# Side-chain swaps in a nanobody against a Segniliparus nitroreductase family protein

The target is a deazaflavin-dependent nitroreductase family protein from Segniliparus.

Target sequence: MAEGAYIFPKWFDRLQVTFMNPLVVKAAPYLPGFAQVVHKGRTSGKTFRTPVNPVQTKGRFVATLGHGTYTDWVRNLIAAGEGEVRFLGRSHRISNFRIVPPGDPGAGLPYIARKALKRIAVFTADID

Starting nanobody, numbered sequentially rather than by an antibody scheme: EVQLVESGGGLVQAGGSLRLSCVASGIDVSIAFLAWYRQPPGNERDWVATILLKLISYADSVKGRFTVSRDNAKNTLYLQMNSLEPEDTATYYCWDDENRIWGQGTLVTVSS

Co-folded model of the target and the binder:
């Protein structure tokens, strides 16, 4: 992935790799700046929990989608039409999913998301 | 190897209709994150529509006139364009977000 594909520092890619660490996966719903997406497999029906770094969790759930960060969890959420995110020790239902494609100005989205849209897509959802 | 091939462009009168096709290989259209973009003459590429599974989105300028669909058996993405206006004149591109691949484009010209 070219450096210009992300608006974050290079150490941010290492942070995403850290999400494969079993301790980080279990701790994510309790750490500031982290969330855990709970999603059901499209074919298996099994529940999965994927840690993410959302750019907004107040009012709406907003997360940038790098190549390796939106594979199964995004598709599983879209297929189900609803899902759950856990952050700061609490569970939240999410719905009304949208994908904002690269090149969209991102009106109403936070600055980090609008900057990211120069190169990558953004996932948004309503928090119930 | 991922490839996207657009077709169906041409000259059409204002108010007319046209269906664009994007035949994909190397990816599964049923689950891929695909989009239509267009580049008007002398301008930058603009987003038109996005599809991922059942989630479809349109730019405000084309809502109600354009419809995205796909045929999974043919591994093909479609853009049905109705009520065409001269402002819709552009080269239309299919985009695969995951692989960052553009098709070669198909020119649509809408005459007054």
């Amino acid at each position: 992935m070219a450096e210009g594909a992300y608006i974050f520092p290079k150490w941010f890619d290492r942070l995403q790799v850290t999400f494969m660490n079993p301790l980080v996966v279990k701790a994510a719903p309790y750490l500031p700046g982290f969330a855990q997406v709970v999603h059901k497999g499209r074919t298996s029906g099994k529940t999965f929990r994927t840690p993410v770094n959302p750019v907004q969790t107040k009012g709406r759930f907003v997360a940038t989608l790098g190549h390796g960060t939106y594979t199964d969890w995004v598709r599983n959420l879209i297929a189900a039409g609803e899902g759950e995110v856990r952050f700061l020790g609490r569970s939240h239902r999410i719905s009304n999913f949208r994908i904002v494609p690269p090149g969209d100005p991102g009106a109403g989205l936070p600055y980090i998301a609008r900057k990211a849209l120069k190169r990558i897509a953004v996932f948004t959802a309503d928090i119930d | 190897e991922v490839q996207l091939v657009e077709s169906g462009g041409g000259l059409v009168q204002a108010g007319g209709s046209l269906r664009l096709s994007c035949v994909a290989s190397g990816i599964d259209v049923s689950i891929a994150f695909l989009a239509w973009y267009r580049q008007p003459p002398g301008n930058e590429r603009d987003w038109v529509a996005t599809i991922l599974l059942k989630l479809i989105s349109y730019a405000d300028s084309v809502k109600g006139r354009f419809t995205v669909s796909r045929d999974n058996a043919k591994n093909t993405l479609y853009l049905q364009m109705n009520s065409l206006e001269p402002e819709d004149t552009a080269t239309y591109y299919c985009w695969d977000d995951e692989n960052r691949i553009w098709g070669q484009g198909t020119l649509v010209t809408v005459s007054s």

All structures and outcomes here are computed from models of the binding interface, not measured.

## Round 1: I31E

Binder I31, in CDR1, makes a backbone hydrogen bond to R75 on a target helix. Swapping it for glutamate is predicted to benefit binding, so this variant becomes the incumbent, the best design so far.

E31 keeps that bond and adds salt bridges to target R42 and R75, while binder L52 loses contact with target I99. The gain probably comes from placing a negative charge beside these arginines.

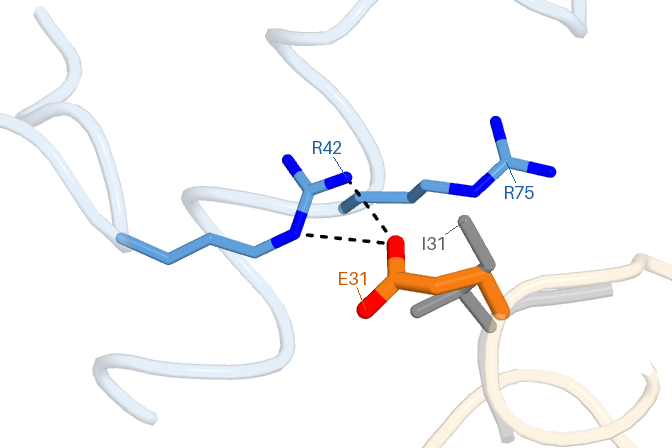
I31E near target R42 and R75, with the old side chain gray, the new one orange and target residues blue. Dashes in these pictures mark polar contacts in a single prediction; the text counts only contacts that most of the models share.

## Round 2: R100K

In the incumbent, binder R100 of CDR3 rests against target A2 and hydrogen-bonds to its backbone. Lysine here weakens predicted affinity, and arginine stays.

K100 bonds to the backbone of target R119 instead, and binder D97 gains contact with target P102. Arginine's broader, flatter tip may offer more than lysine's amine, but the contacts give no clear explanation.

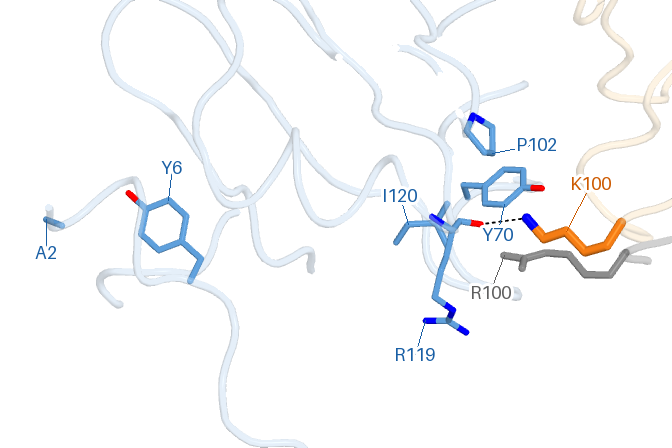
R100K with target A2, Y6, Y70, P102, R119 and I120.

## Round 3: L52P

Binder L52, in CDR2, lies against R75 and I78 of the target helix. For predicted binding, proline is strongly detrimental, and the swap is dropped.

The variant cannot be placed reliably on the target. Proline lacks leucine's reach and restricts the backbone, so it may both remove hydrophobic contact and distort the loop.

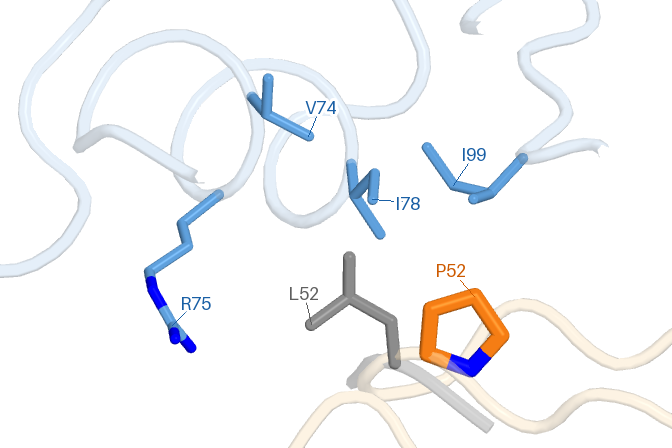
L52P with target V74, R75, I78 and I99.

## Round 4: L55I

Binder L55, also in CDR2, touches target I78 and R98. The predicted affinity with isoleucine falls far behind the incumbent's, so leucine remains.

I55 keeps I78 but loses R98. The two side chains are isomers, but isoleucine branches nearer the backbone, which suggests that shape matters here beyond hydrophobicity alone.

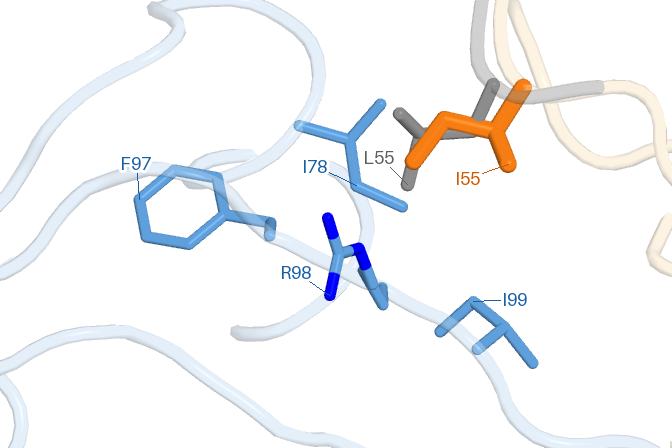
L55I with target I78, F97, R98 and I99.

## Round 5: E31Q

Binder E31 forms salt bridges with target R42 and R75, plus its backbone bond to R75. The glutamine variant is predicted to bind less well and is set aside.

Q31 retains only the backbone bond. New framework and CDR2 contacts, from binder Y37 and T50 to target P101 and from binder W47 to target D104, do not compensate. Because glutamine is nearly glutamate's shape, the comparison points to charge as the useful feature.

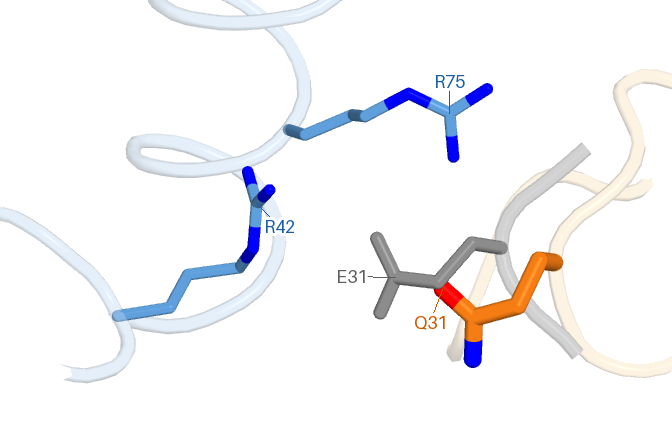
E31Q with target R42 and R75.

## Round 6: S57Q

Binder S57, in CDR2, only grazes I99 on a target strand. Glutamine improves predicted affinity, and the design carrying E31 and Q57 becomes the incumbent.

Q57 lies along target R98 and I99 and hydrogen-bonds to the I99 backbone. Its extra length probably lets it reach a strand that serine could hardly use. The gain comes even though binder E31 loses its salt bridge to target R75.

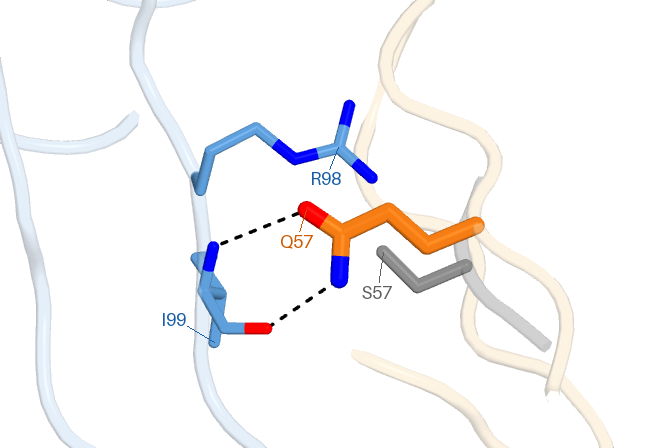
S57Q with target R98 and I99.

## Round 7: K54Y

Binder K54, in CDR2, contacts target I78 and A79 and hydrogen-bonds to the A79 backbone. Tyrosine is detrimental to modelled binding, and lysine is kept.

Y54 merely brushes I78, and the hydrogen bond is gone. A flexible lysine can presumably follow the helix surface and reach its backbone in a way that a rigid ring cannot.

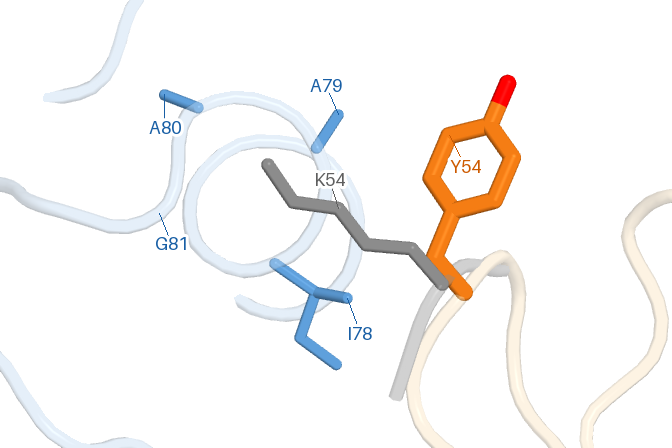
K54Y with target I78, A79, A80 and G81.

## Round 8: L53N

Binder L53, in CDR2, sits against target R75 and I78. With asparagine, predicted affinity trails the incumbent's by a wide margin, so the swap is discarded.

N53 makes only faint contact with target R42, R75, I78 and A79. A shorter, polar side chain is probably a poor substitute for leucine's close fit against I78 and the hydrocarbon stem of R75.

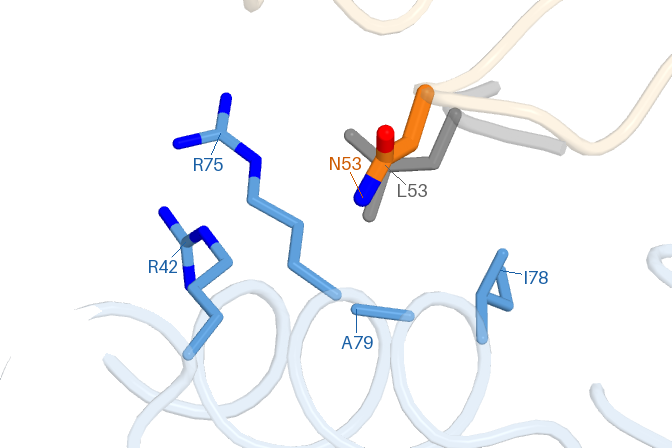
L53N with target R42, R75, I78 and A79.

## Round 9: L55E

In the current incumbent, binder L55 nestles against target I78 and I99. The glutamate variant is predicted to be much poorer and is not carried forward.

No dependable binding arrangement emerges, so there are no new contacts to inspect. Placing a charge against these isoleucines is likely to be costly, even with target R98 nearby.

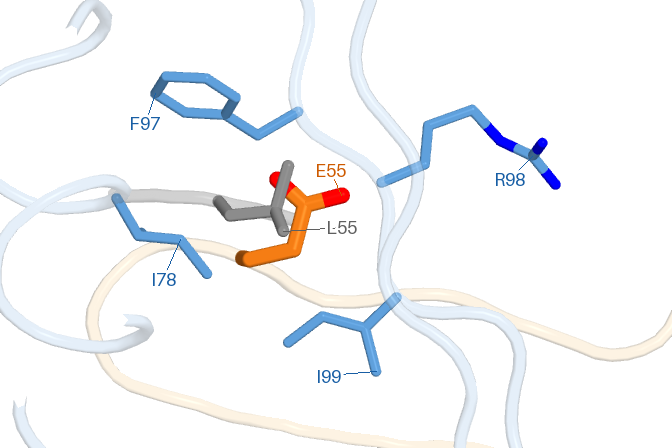
L55E with target I78, F97, R98 and I99.

## Round 10: Q57E

Binder Q57 contacts target R98 and I99 and bonds to the I99 backbone. Glutamate lowers predicted affinity, so glutamine stays.

E57 makes only marginal contact with target F97, R98 and I99, although binder L55 picks up R98. Glutamine's amide can donate a hydrogen bond to a backbone carbonyl, whereas a carboxylate cannot, which may explain the loss. A neighboring arginine does not guarantee a salt bridge.

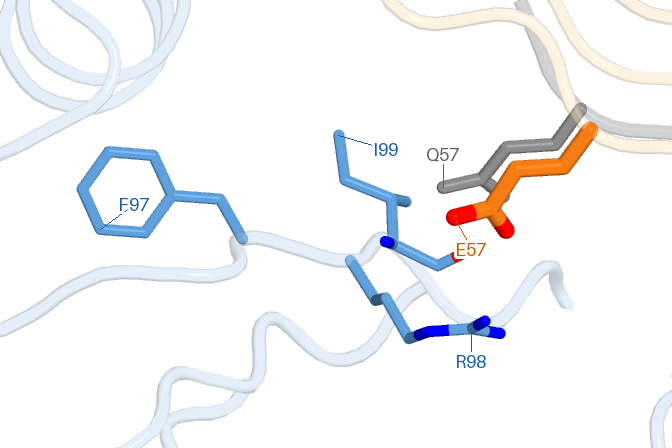
Q57E with target F97, R98 and I99.

## Round 11: D97P

Binder D97, in CDR3, hydrogen-bonds to Y70 in a target loop. Proline does substantial harm to predicted binding, and the incumbent stands.

P97 has no consistent contact with the target. Binder W95 gains contact with target P102, but binder R100 loses the backbone bond it makes to target R119 in this incumbent and sits near that residue's like charge. Both the missing aspartate and a reshaped CDR3 could contribute.

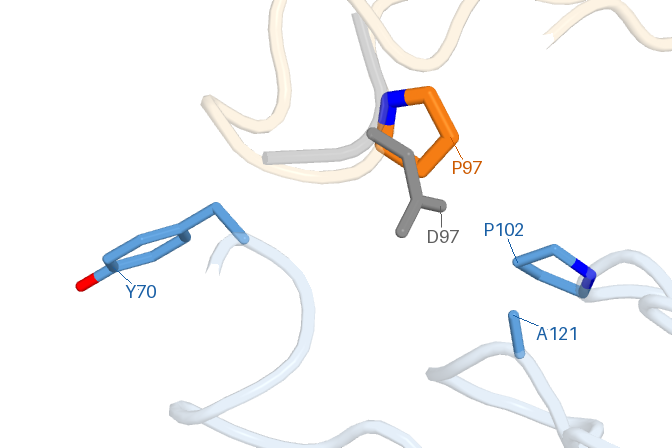
D97P with target Y70, P102 and A121.

## Round 12: F33Q

Binder F33, in CDR1, rests against target Y70, I99 and A121. Predicted affinity with glutamine roughly equals the incumbent's, and phenylalanine is retained.

Q33 only skims target L65, R75, I99 and A121. The contacts do not explain why losing the ring costs so little, a reminder that a well-packed residue need not be indispensable.

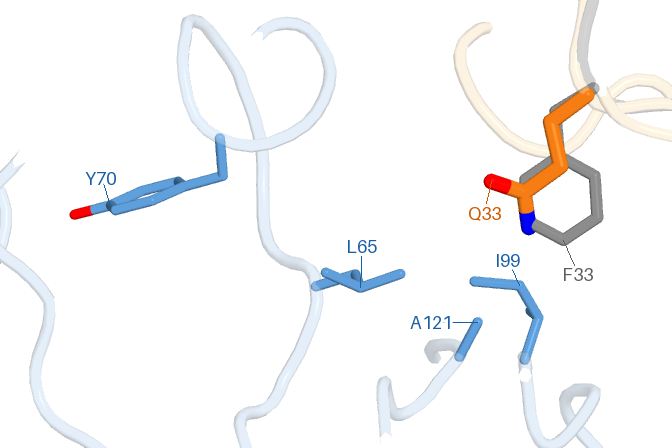
F33Q with target L65, Y70, I99 and A121.

## Round 13: E98I

Binder E98, in CDR3, forms a salt bridge with target R75. Isoleucine proves largely inconsequential in the prediction, so the incumbent is unchanged.

Binder I98 gives up the bridge and touches target T71. The new contact may offset the loss, or the bridge may contribute little once the cost of shedding water is counted.

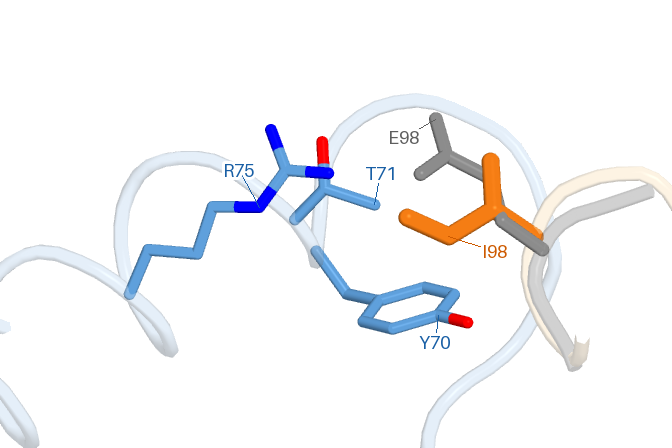
E98I with target Y70, T71 and R75.

## Round 14: L55F

Binder L55 contacts target I78 and I99. Phenylalanine sharply weakens predicted affinity and is not adopted.

F55 touches the same isoleucines, but binder Q57 loses contact with target R98. The ring may disturb its neighbor while adding nothing in return, though that change alone hardly accounts for so large a drop.

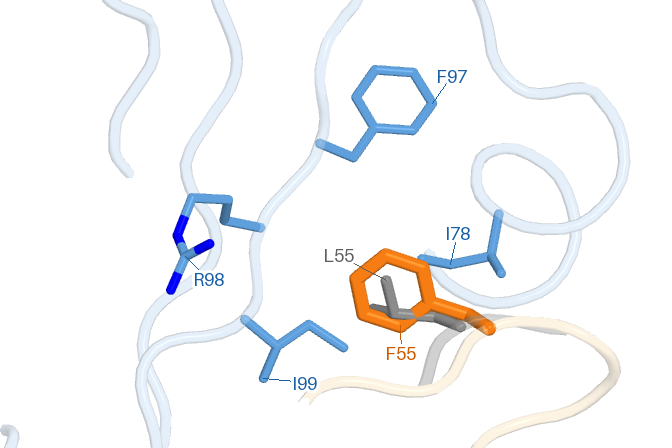
L55F with target I78, F97, R98 and I99.

## Round 15: L55Y

Tyrosine now replaces binder L55 against target I78 and I99. For predicted binding the swap is about neutral, and leucine stays.

Y55 contacts target I78, R98 and I99 and hydrogen-bonds to the I99 backbone. Meanwhile binder Q57 loses its own bond to that backbone and its R98 contact, and binder L52 loses target I78. Tyrosine appears to take over part of glutamine's role, with a hydroxyl that may repay a disruption phenylalanine cannot.

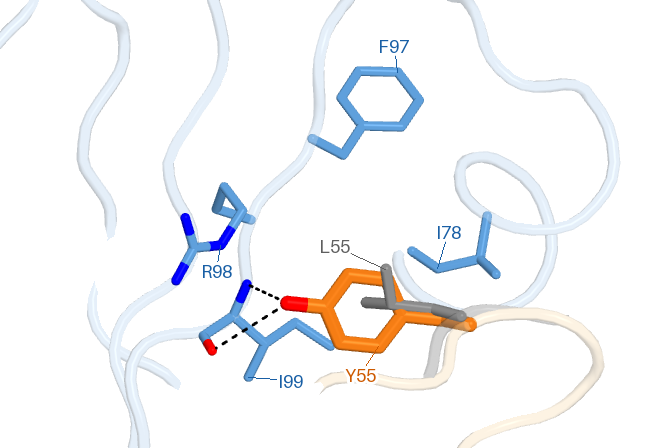
L55Y with target I78, F97, R98 and I99.

## Round 16: T50R

Binder T50, in CDR2, lightly touches target P101. The affinity expected with arginine lies far below the incumbent's, so threonine remains.

R50 presses against P101 and bonds to the target I99 backbone, while binder R100 gains target H67. However, binder F33 loses target A121, and framework Y37 loses its bond to the target P102 backbone. The long side chain probably pushes the surrounding interface out of place.

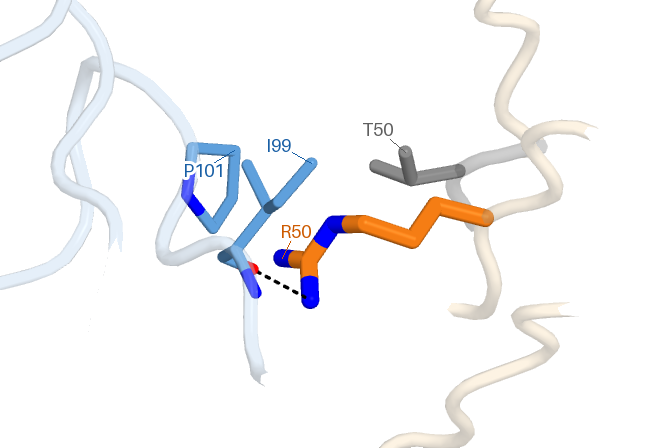
T50R with target I99 and P101.

## Round 17: L52N

Binder L52 lies against target R75 and I78. The asparagine variant is predicted to bind far less well and is dropped.

As with proline, the model finds no convincing placement on the target. Asparagine does not constrain the backbone as proline does, so the shared loss of leucine's hydrophobic bulk is the simpler explanation for both results.

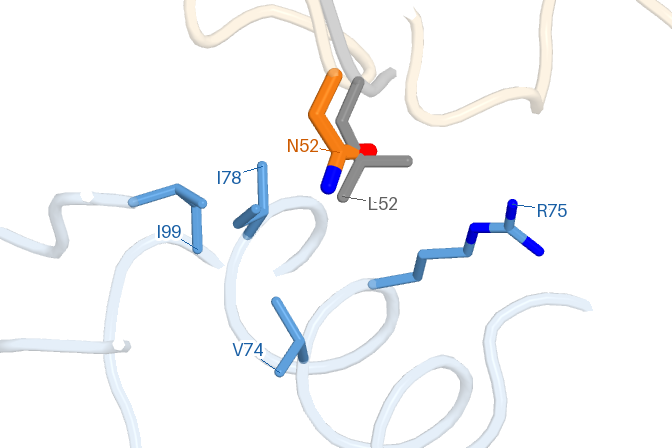
L52N with target V74, R75, I78 and I99.

## Round 18: L53Y

Binder L53 contacts target R75 and I78. Tyrosine greatly reduces predicted affinity, and leucine is kept.

Y53 touches target R42, R75, I78 and A79 and hydrogen-bonds to R42. Yet binder F33 loses target A121, binder L52 loses target R75, and binder K54 loses target I78. The ring seems to gain its contacts at its neighbors' expense. Taken with the asparagine result, this suggests a site suited to leucine's size and nonpolar character.

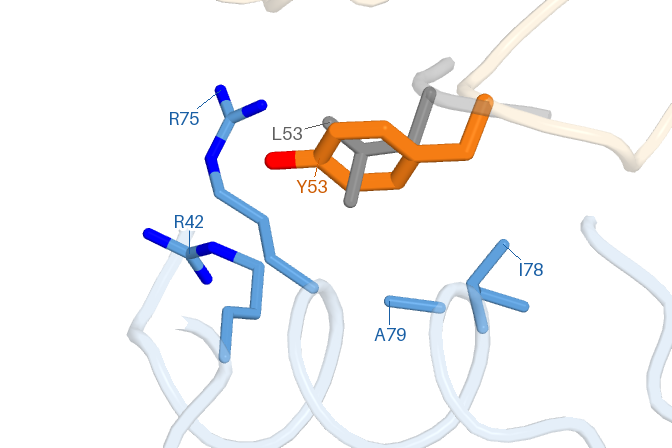
L53Y with target R42, R75, I78 and A79.

## The final design

The best design carries I31E and S57Q. It is predicted to bind far better than the starting nanobody, with moderate confidence in the modelled interface.

Final sequence: EVQLVESGGGLVQAGGSLRLSCVASGIDVSEAFLAWYRQPPGNERDWVATILLKLIQYADSVKGRFTVSRDNAKNTLYLQMNSLEPEDTATYYCWDDENRIWGQGTLVTVSS

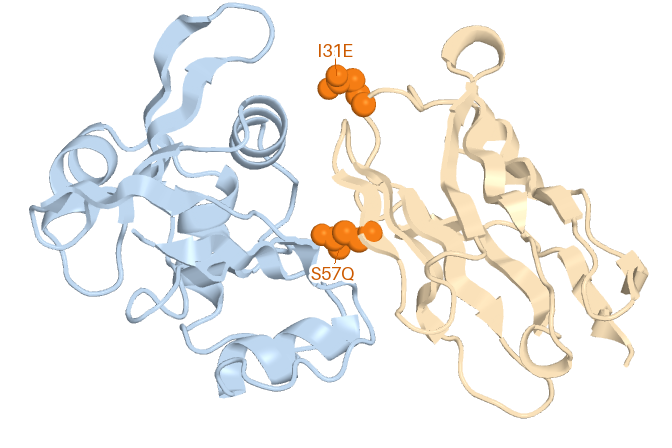
The whole final complex, with the target pale blue, the binder pale orange and the side chains that differ from the start as orange spheres.

## What this target wants from a binder

The predictions favor a closely fitted hydrophobic CDR2, with binder L52 and L53 against target R75 and I78, and binder L55 against target I78 and I99. No replacement improves on these leucines, and only tyrosine at 55 holds level.

Around this core, they favor specific polar partners. Binder position 31 suits a negative charge near target R42, and position 57 a neutral amide long enough to reach the target I99 backbone. Flexible lysine at binder 54 reaches the target A79 backbone. In CDR3, the models support keeping D97 for target Y70 and preferring arginine to lysine at 100. Binder positions 33 and 98 each tolerate the one alternative tried.

The predictions argue against proline at binder 52 or 97, asparagine at 52 or 53, tyrosine at 53 or 54, glutamate at 55 or 57, isoleucine or phenylalanine at 55, and arginine at 50. Larger side chains deserve particular care, because their new contacts can cost those their neighbors already make.